# Varying a minibinder against a RimI-like acetylase

The target was a ribosomal protein S18 acetylase RimI-like enzyme from Brucellaceae, with this sequence: MIIYRTAKSLDAAKLAALSIEVWLHTYAKAGISTVFADYVLQRFTLQYFDQLIADGAKQIIVAEQDGHLLGYIAIDYHAALPESLHALTTAAEISTLYVRARHAGSGIGSALMQQAREAVKAQDIGHIWLSVLHDNHPALHFYRQQGFQRQGSIWFELPGERHENYVLIQPTLPA

The starting design was a helical minibinder of 68 residues: MSGMTFEEVMRKYKRRFVKAESKAELEELAKELGEALAEVEKRGMTEAEKRRAEFLMEQILQTLNAYD

Predicted complex (target, then binder):
Amino acid sequence: MIIYRTAKSLDAAKLAALSIEVWLHTYAKAGISTVFADYVLQRFTLQYFDQLIADGAKQIIVAEQDGHLLGYIAIDYHAALPESLHALTTAAEISTLYVRARHAGSGIGSALMQQAREAVKAQDIGHIWLSVLHDNHPALHFYRQQGFQRQGSIWFELPGERHENYVLIQPTLPA
Amino acid sequence: MSGMTFEEVMRKYKRRFVKAESKAELEELAKELGEALAEVEKRGMTEAEKRRAEFLMEQILQTLNAYD
Repeated sequence: MIIYRTAKSLDAAKLAALSIEVWLHTYAKAGISTVFADYVLQRFTLQYFDQLIADGAKQIIVAEQDGHLLGYIAIDYHAALPESLHALTTAAEISTLYVRARHAGSGIGSALMQQAREAVKAQDIGHIWLSVLHDNHPALHFYRQQGFQRQGSIWFELPGERHENYVLIQPTLPA
Repeated sequence: MSGMTFEEVMRKYKRRFVKAESKAELEELAKELGEALAEVEKRGMTEAEKRRAEFLMEQILQTLNAYD
């Protein structure tokens, strides 16, 4: 039976390992290059997850089976709101959703999203939001099925390029 | 075989990403992108190139998780 619960400080090492596994499984199928090894070890550290778990403005919800982590969702309760959402008093951002490839297709991602909606509602926050690249049609379709609607855009500035993301928002109230 | 430049890799795989219509296509392009970036890395990647690659890779991951 899969259990969904808030991450604890003892989960930090498992969260780091799970995140590294997700990344390497996706991208390093022919082997682990130096650039991939350096990236995952610099990005997904014990310290990074210790800080997220200890941050009272953030919450990580884990999917667990028999004491083993299968996936997680990260919530930022104090993320700066995009301009298109400034009519809201508060809204919580979904910043990360990772599920192990071996457990993909079993509904864990949707269940983690539902847990996030309920956690945000329990904080008396009426909306969740996230952003998705504007031409990422499969993700846009998934989030529409989860009850998200588009409300504006934000842009990510990278060296030499600019990317439009759609802002997606959903109420935390029951359907 | 002569390797692709960073810009050629990014253009090819972003185009395939936005056209992908199945989880299997996304998994295949992610594997190929990973191999192509490993070849580019042998010649060195700037910090700006690493950030651009990371952005594309994170978008693909977000989509793969959406198929769950």

The site on the target included an aromatic surface around W23, Y27, Y39 and Y98, a greasy strand surface formed by L133, F156 and L158, the helix carrying P138, A139 and F142, and the loop beyond V99. The binder laid its third helix across this site, with helices 1 and 2 touching the edges.

Every structure and outcome here was computed, and none has been tested in the laboratory. Each variant was made from, and compared with, the best design up to that point, called the reference.

## Helix 3 and the target's strands

The first change was R52E. In the starting design, binder R52 lay against the target's L158 and formed a salt bridge with its E161. The variant was predicted to bind more weakly, and the model could not place it reliably on the target. Reversing the charge probably turned an attraction to E161 into a repulsion between carboxylates.

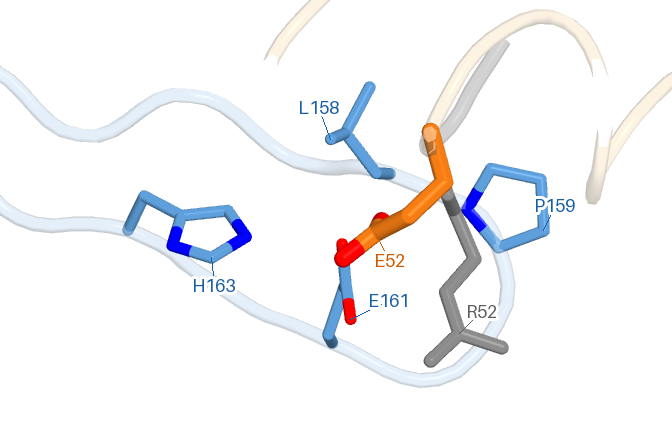
R52E overlaid on the reference near target L158, P159, E161 and H163, with the old side chain in gray, the new one in orange and target residues in blue. The close-ups each come from a single predicted structure, whose polar contacts are dashed; the text follows the consensus of the predictions, so the two can differ.

Q59R altered a glutamine that rested on the target's L133 and hydrogen-bonded to that residue's backbone. This change was predicted to diminish binding, and it left the binding mode uncertain. Arginine can also donate hydrogen bonds, but it is longer and charged, and may not have fitted where the neutral amide reached the backbone.

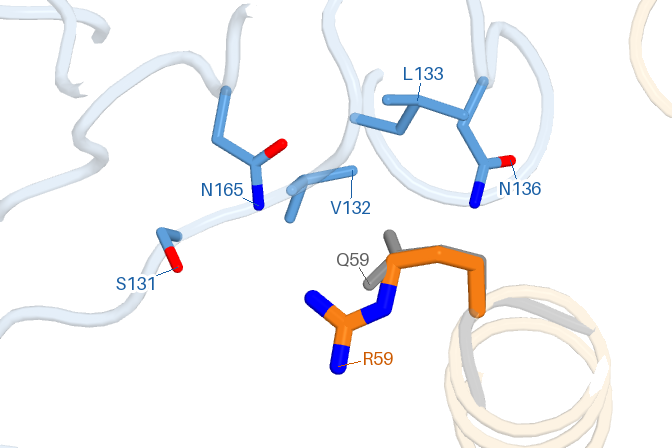
Q59R beside target S131, V132, L133, N136 and N165.

## The last turns of helix 3 and the binder's tail

Near the end of the helix, A66E replaced an alanine that sat against the target's A139 and F142. The variant was expected to be a weaker binder, and no dependable structure of the complex emerged. A methyl group suits such a close, nonpolar contact, whereas glutamate would probably need more room and lose contact with water without gaining a charged partner.

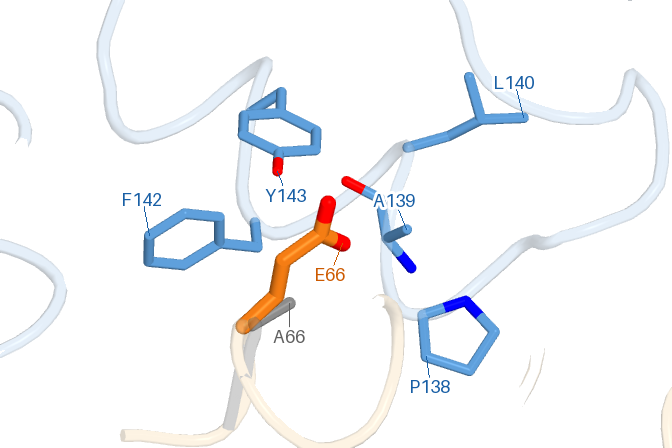
A66E overlaid on the reference near target P138, A139, F142 and Y143.

T63V/D68S changed two positions together. Binder T63 had hydrogen-bonded to the target's N136 and touched N136 and P138, while the terminal D68 lay against target V99 and A104 and bonded to the backbone of G105. The pair was predicted to be harmless but brought no gain, so the reference stayed.

V63, lacking a hydroxyl, gave up the bond to N136 and nestled against target P138 and A139. S68 kept the contacts with V99 and A104, and its backbone bonded to those of target G105 and G107. Nearby, binder N65 traded its hydrogen bond to target L97 for a packing contact. These gains and losses may have roughly cancelled.

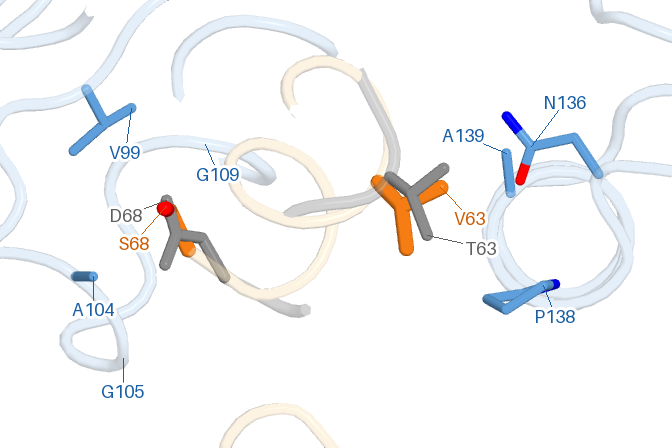
T63V/D68S among target V99, A104, G105, N136, P138 and A139.

N65S/D68N paired another substitution of the terminal aspartate with a change at N65, which had touched the target's Y98 and hydrogen-bonded to the backbone of L97 and V99. This variant was predicted to bind far more tightly and became the reference.

The smaller S65 kept both backbone bonds and packed against target L97 as well as Y98. N68 stayed against V99 and A104 but now bonded to the backbone of V99 in place of G105. Binder Q62 also gained a hydrogen bond to the backbone of target L97 and a contact with Y98. A shorter side chain at 65 may have let the helix settle closer, and an amide at 68 can donate a hydrogen bond where a carboxylate cannot. Neither change was tried alone, so the credit belonged to the pair.

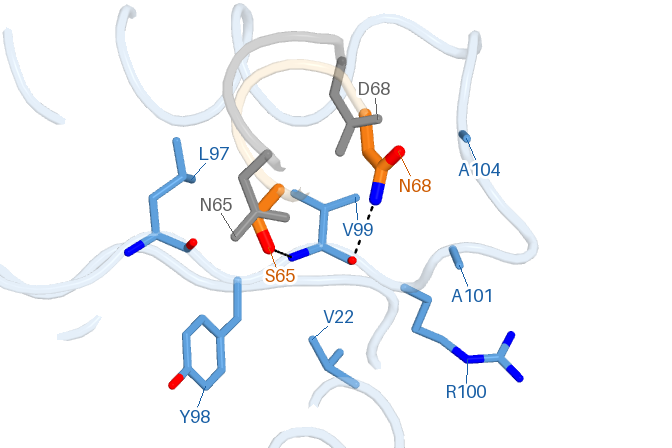
N65S/D68N beside target L97, Y98, V99, R100 and A104.

With that pair carried forward, L61Y altered a leucine enclosed by the target's V22, W23, T26, Y27 and Y98. It was predicted to weaken binding greatly, and the model found no convincing way to dock the variant. Leucine probably filled this pocket already, leaving little space for a rigid ring and its hydroxyl.

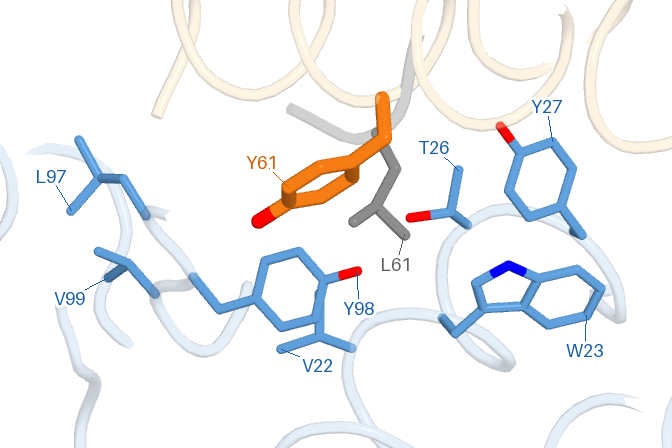
L61Y among target V22, W23, T26, Y27 and Y98.

Y67R replaced a tyrosine that leaned on the target's P138. Predicted binding was about the same, and the change was not kept. The binder adopted a different pose, however, with R67 near the like-charged target R162. Because the whole arrangement had moved, the result was poor evidence that arginine could stand in for tyrosine at the original contact.

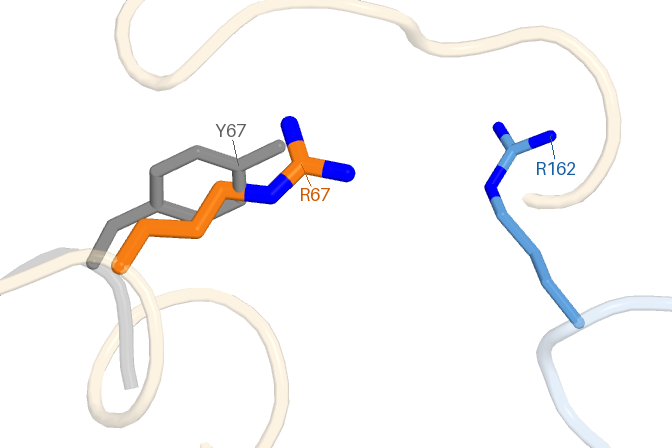
Y67R near target R162, with the earlier binder overlaid on the variant's pose.

## The middle and start of helix 3

I60V shortened an isoleucine that only grazed the target's Y27. The change was predicted to be harmful. V60 grazed Y27 in the same way, and elsewhere binder E35 lost its contact with target A30. The local contacts did not explain the result, although isoleucine may have helped to hold the binder's own helices in place.

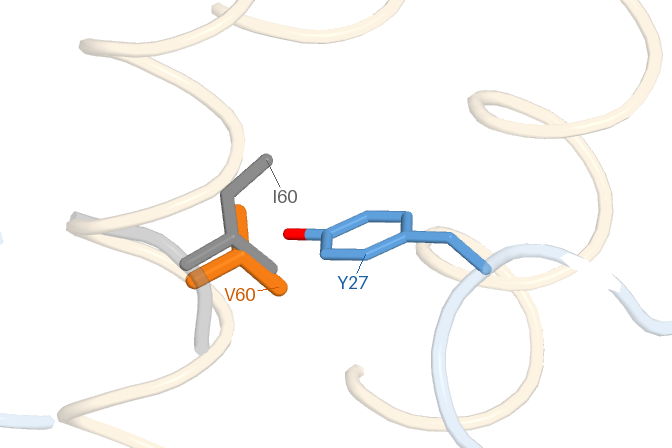
I60V near target Y27.

At the start of the helix, A48M lengthened a side chain that touched the target's P159. The variant was expected to be a much weaker binder. M48 still touched P159 and found no new partner. Crowding was a possible cause, but the contacts gave no clear account of so large a loss.

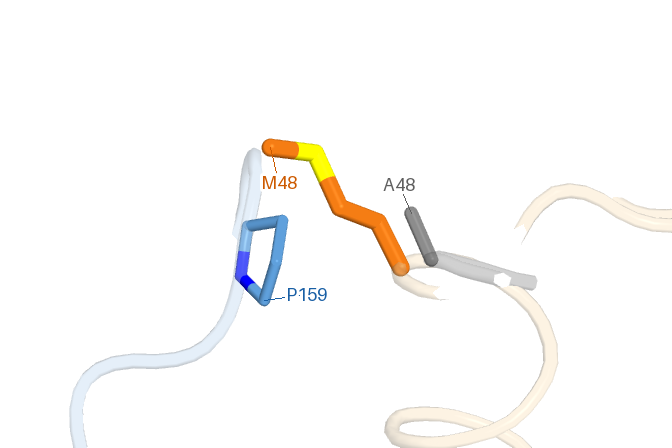
A48M beside target P159.

R52N/I60R returned to the arginine that touched target L158 and paired with E161, and to the isoleucine at the edge of target Y27. Together the changes were predicted to diminish binding sharply.

N52 stayed against L158 and hydrogen-bonded to target H163 and the backbone of P159, but the salt bridge was gone. R60 reached target L133 and formed its own salt bridge with D135. Binder L56 gained contacts with target L133 and H163, and binder E58 bonded to target Y39. Meanwhile, binder F17, F55 and E58 lost their packing against target N136, L133 and Y98, respectively. The new interactions apparently could not make up for those displaced. Loss of the E161 pairing would fit the R52E result, but either change could have contributed.

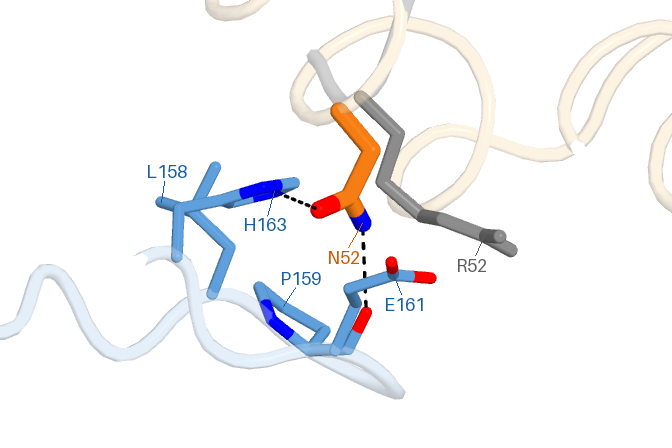
The R52N change of R52N/I60R, beside target L158, P159, E161 and H163.

F55D replaced a phenylalanine that covered the target's L133, F156, L158 and H163. It was predicted to be very harmful, and no trustworthy pose was obtained. The likely cost was twofold: a broad hydrophobic contact disappeared, and a short, charged side chain faced a largely greasy surface.

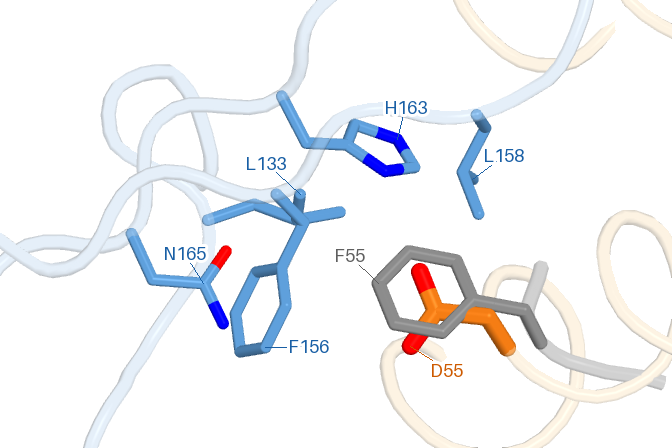
F55D facing target L133, F156, L158, H163 and N165.

Next door, E54Y changed a glutamate that lay against the target's Y39. This change was predicted to boost binding, and the variant became the reference. Y54 kept the contact with Y39, extended it to target V35 and hydrogen-bonded to the backbone of V35. Tyrosine probably suited the spot because its ring could cover nonpolar surface while its hydroxyl reached a polar partner.

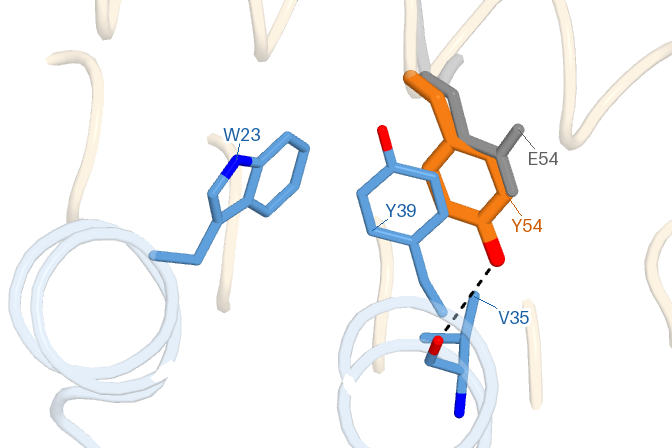
E54Y beside target W23, V35 and Y39.

## Helices 1 and 2 at the rim

In helix 2, A30R replaced an alanine that touched the target's Y27. It was predicted to leave binding essentially unchanged and was not adopted. R30 lay along target T26 and Y27 and bonded to the backbone of T26, but it also approached the positive target K29. Binder F17 and V18 gained contacts with the target, while binder S65 lost its bond to target L97. Charge repulsion and that lost bond may have offset the additions.

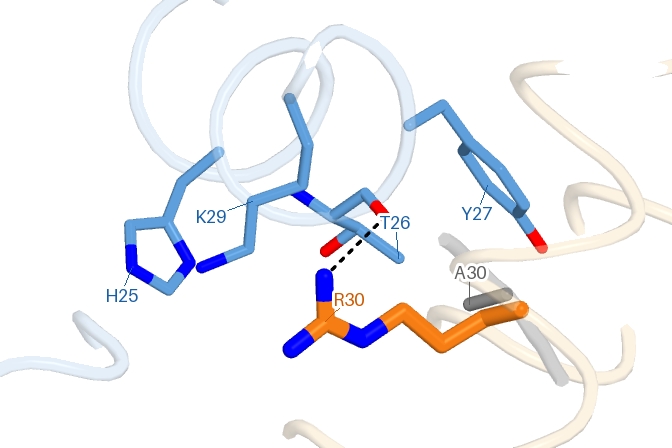
A30R beside target H25, T26, Y27 and K29.

In helix 1, F17L altered a phenylalanine resting on the target's N136. The variant was predicted to bind more tightly and took over as the reference.

L17 still rested on N136, and the differences appeared elsewhere. Binder K14 formed a salt bridge with target E161, the backbone of binder V18 bonded to target H137, and binder Y67 bonded to the backbone of target P138. Binder S65 lost its hydrogen bond to target L97. The smaller side chain may have allowed helix 1 to seat better, making the benefit indirect.

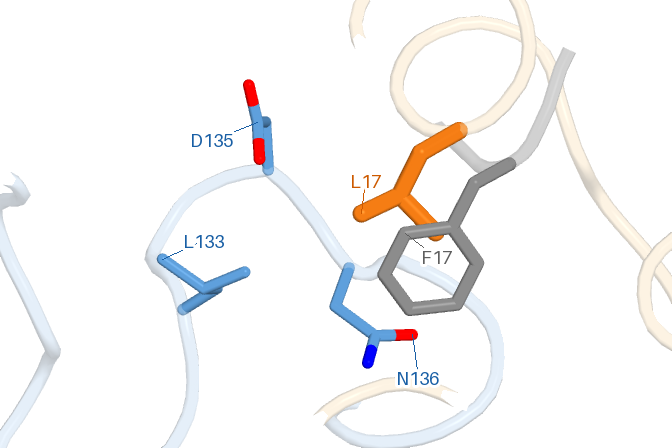
F17L beside target L133, D135 and N136.

A20R, in the loop after helix 1, replaced an alanine that only brushed the target's H137 and P138. It was predicted to weaken binding and was dropped. R20 made just glancing contact with target H137 and H141, and the salt bridge between binder K14 and target E161 disappeared. The long side chain may have disturbed the seating of helix 1 while adding little of its own.

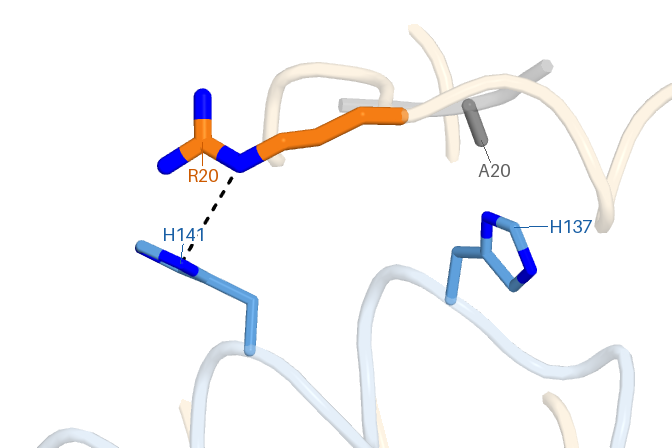
A20R near target H137 and H141, with the earlier binder overlaid on the variant's pose.

## The interface as a whole

The best design carried F17L/E54Y/N65S/D68N. It was predicted to bind far more tightly than the starting design, and its interface was modelled with confidence. Its sequence was: MSGMTFEEVMRKYKRRLVKAESKAELEELAKELGEALAEVEKRGMTEAEKRRAYFLMEQILQTLSAYN

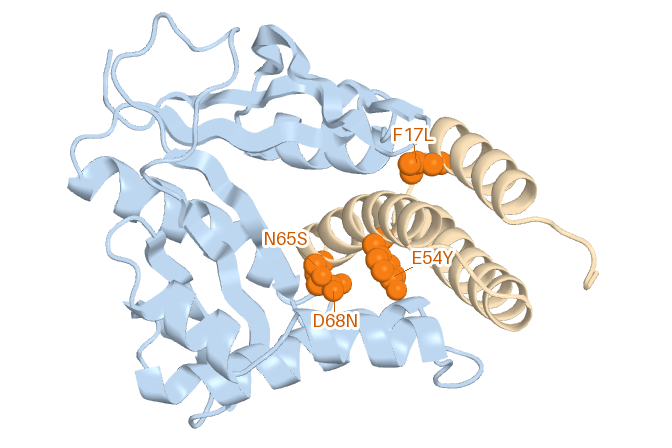
The final complex, with the target in pale blue, the binder in pale orange and the side chains that differed from the start as orange spheres.

The predictions favored an interface carried by binder helix 3, with hydrophobic side chains sized to their sites: phenylalanine at 55 over target L133, F156 and L158, leucine at 61 in the pocket by target W23 and Y98, and alanine at 48 and 66, against target P159 and F142. Binder M57 and E58, which were never varied, also engaged the target's aromatic surface.

Around this core, the predictions favored arginine at binder position 52 opposite target E161, and neutral side chains able to bond to the target's backbone: tyrosine at 54, glutamine at 59, and serine at 65 together with asparagine at 68. Leucine was preferred to phenylalanine at 17, and isoleucine was best left at 60. The changes to avoid, by these predictions, were acidic residues at binder positions 52, 55 and 66, and extra bulk at 20, 48, 59 and 61.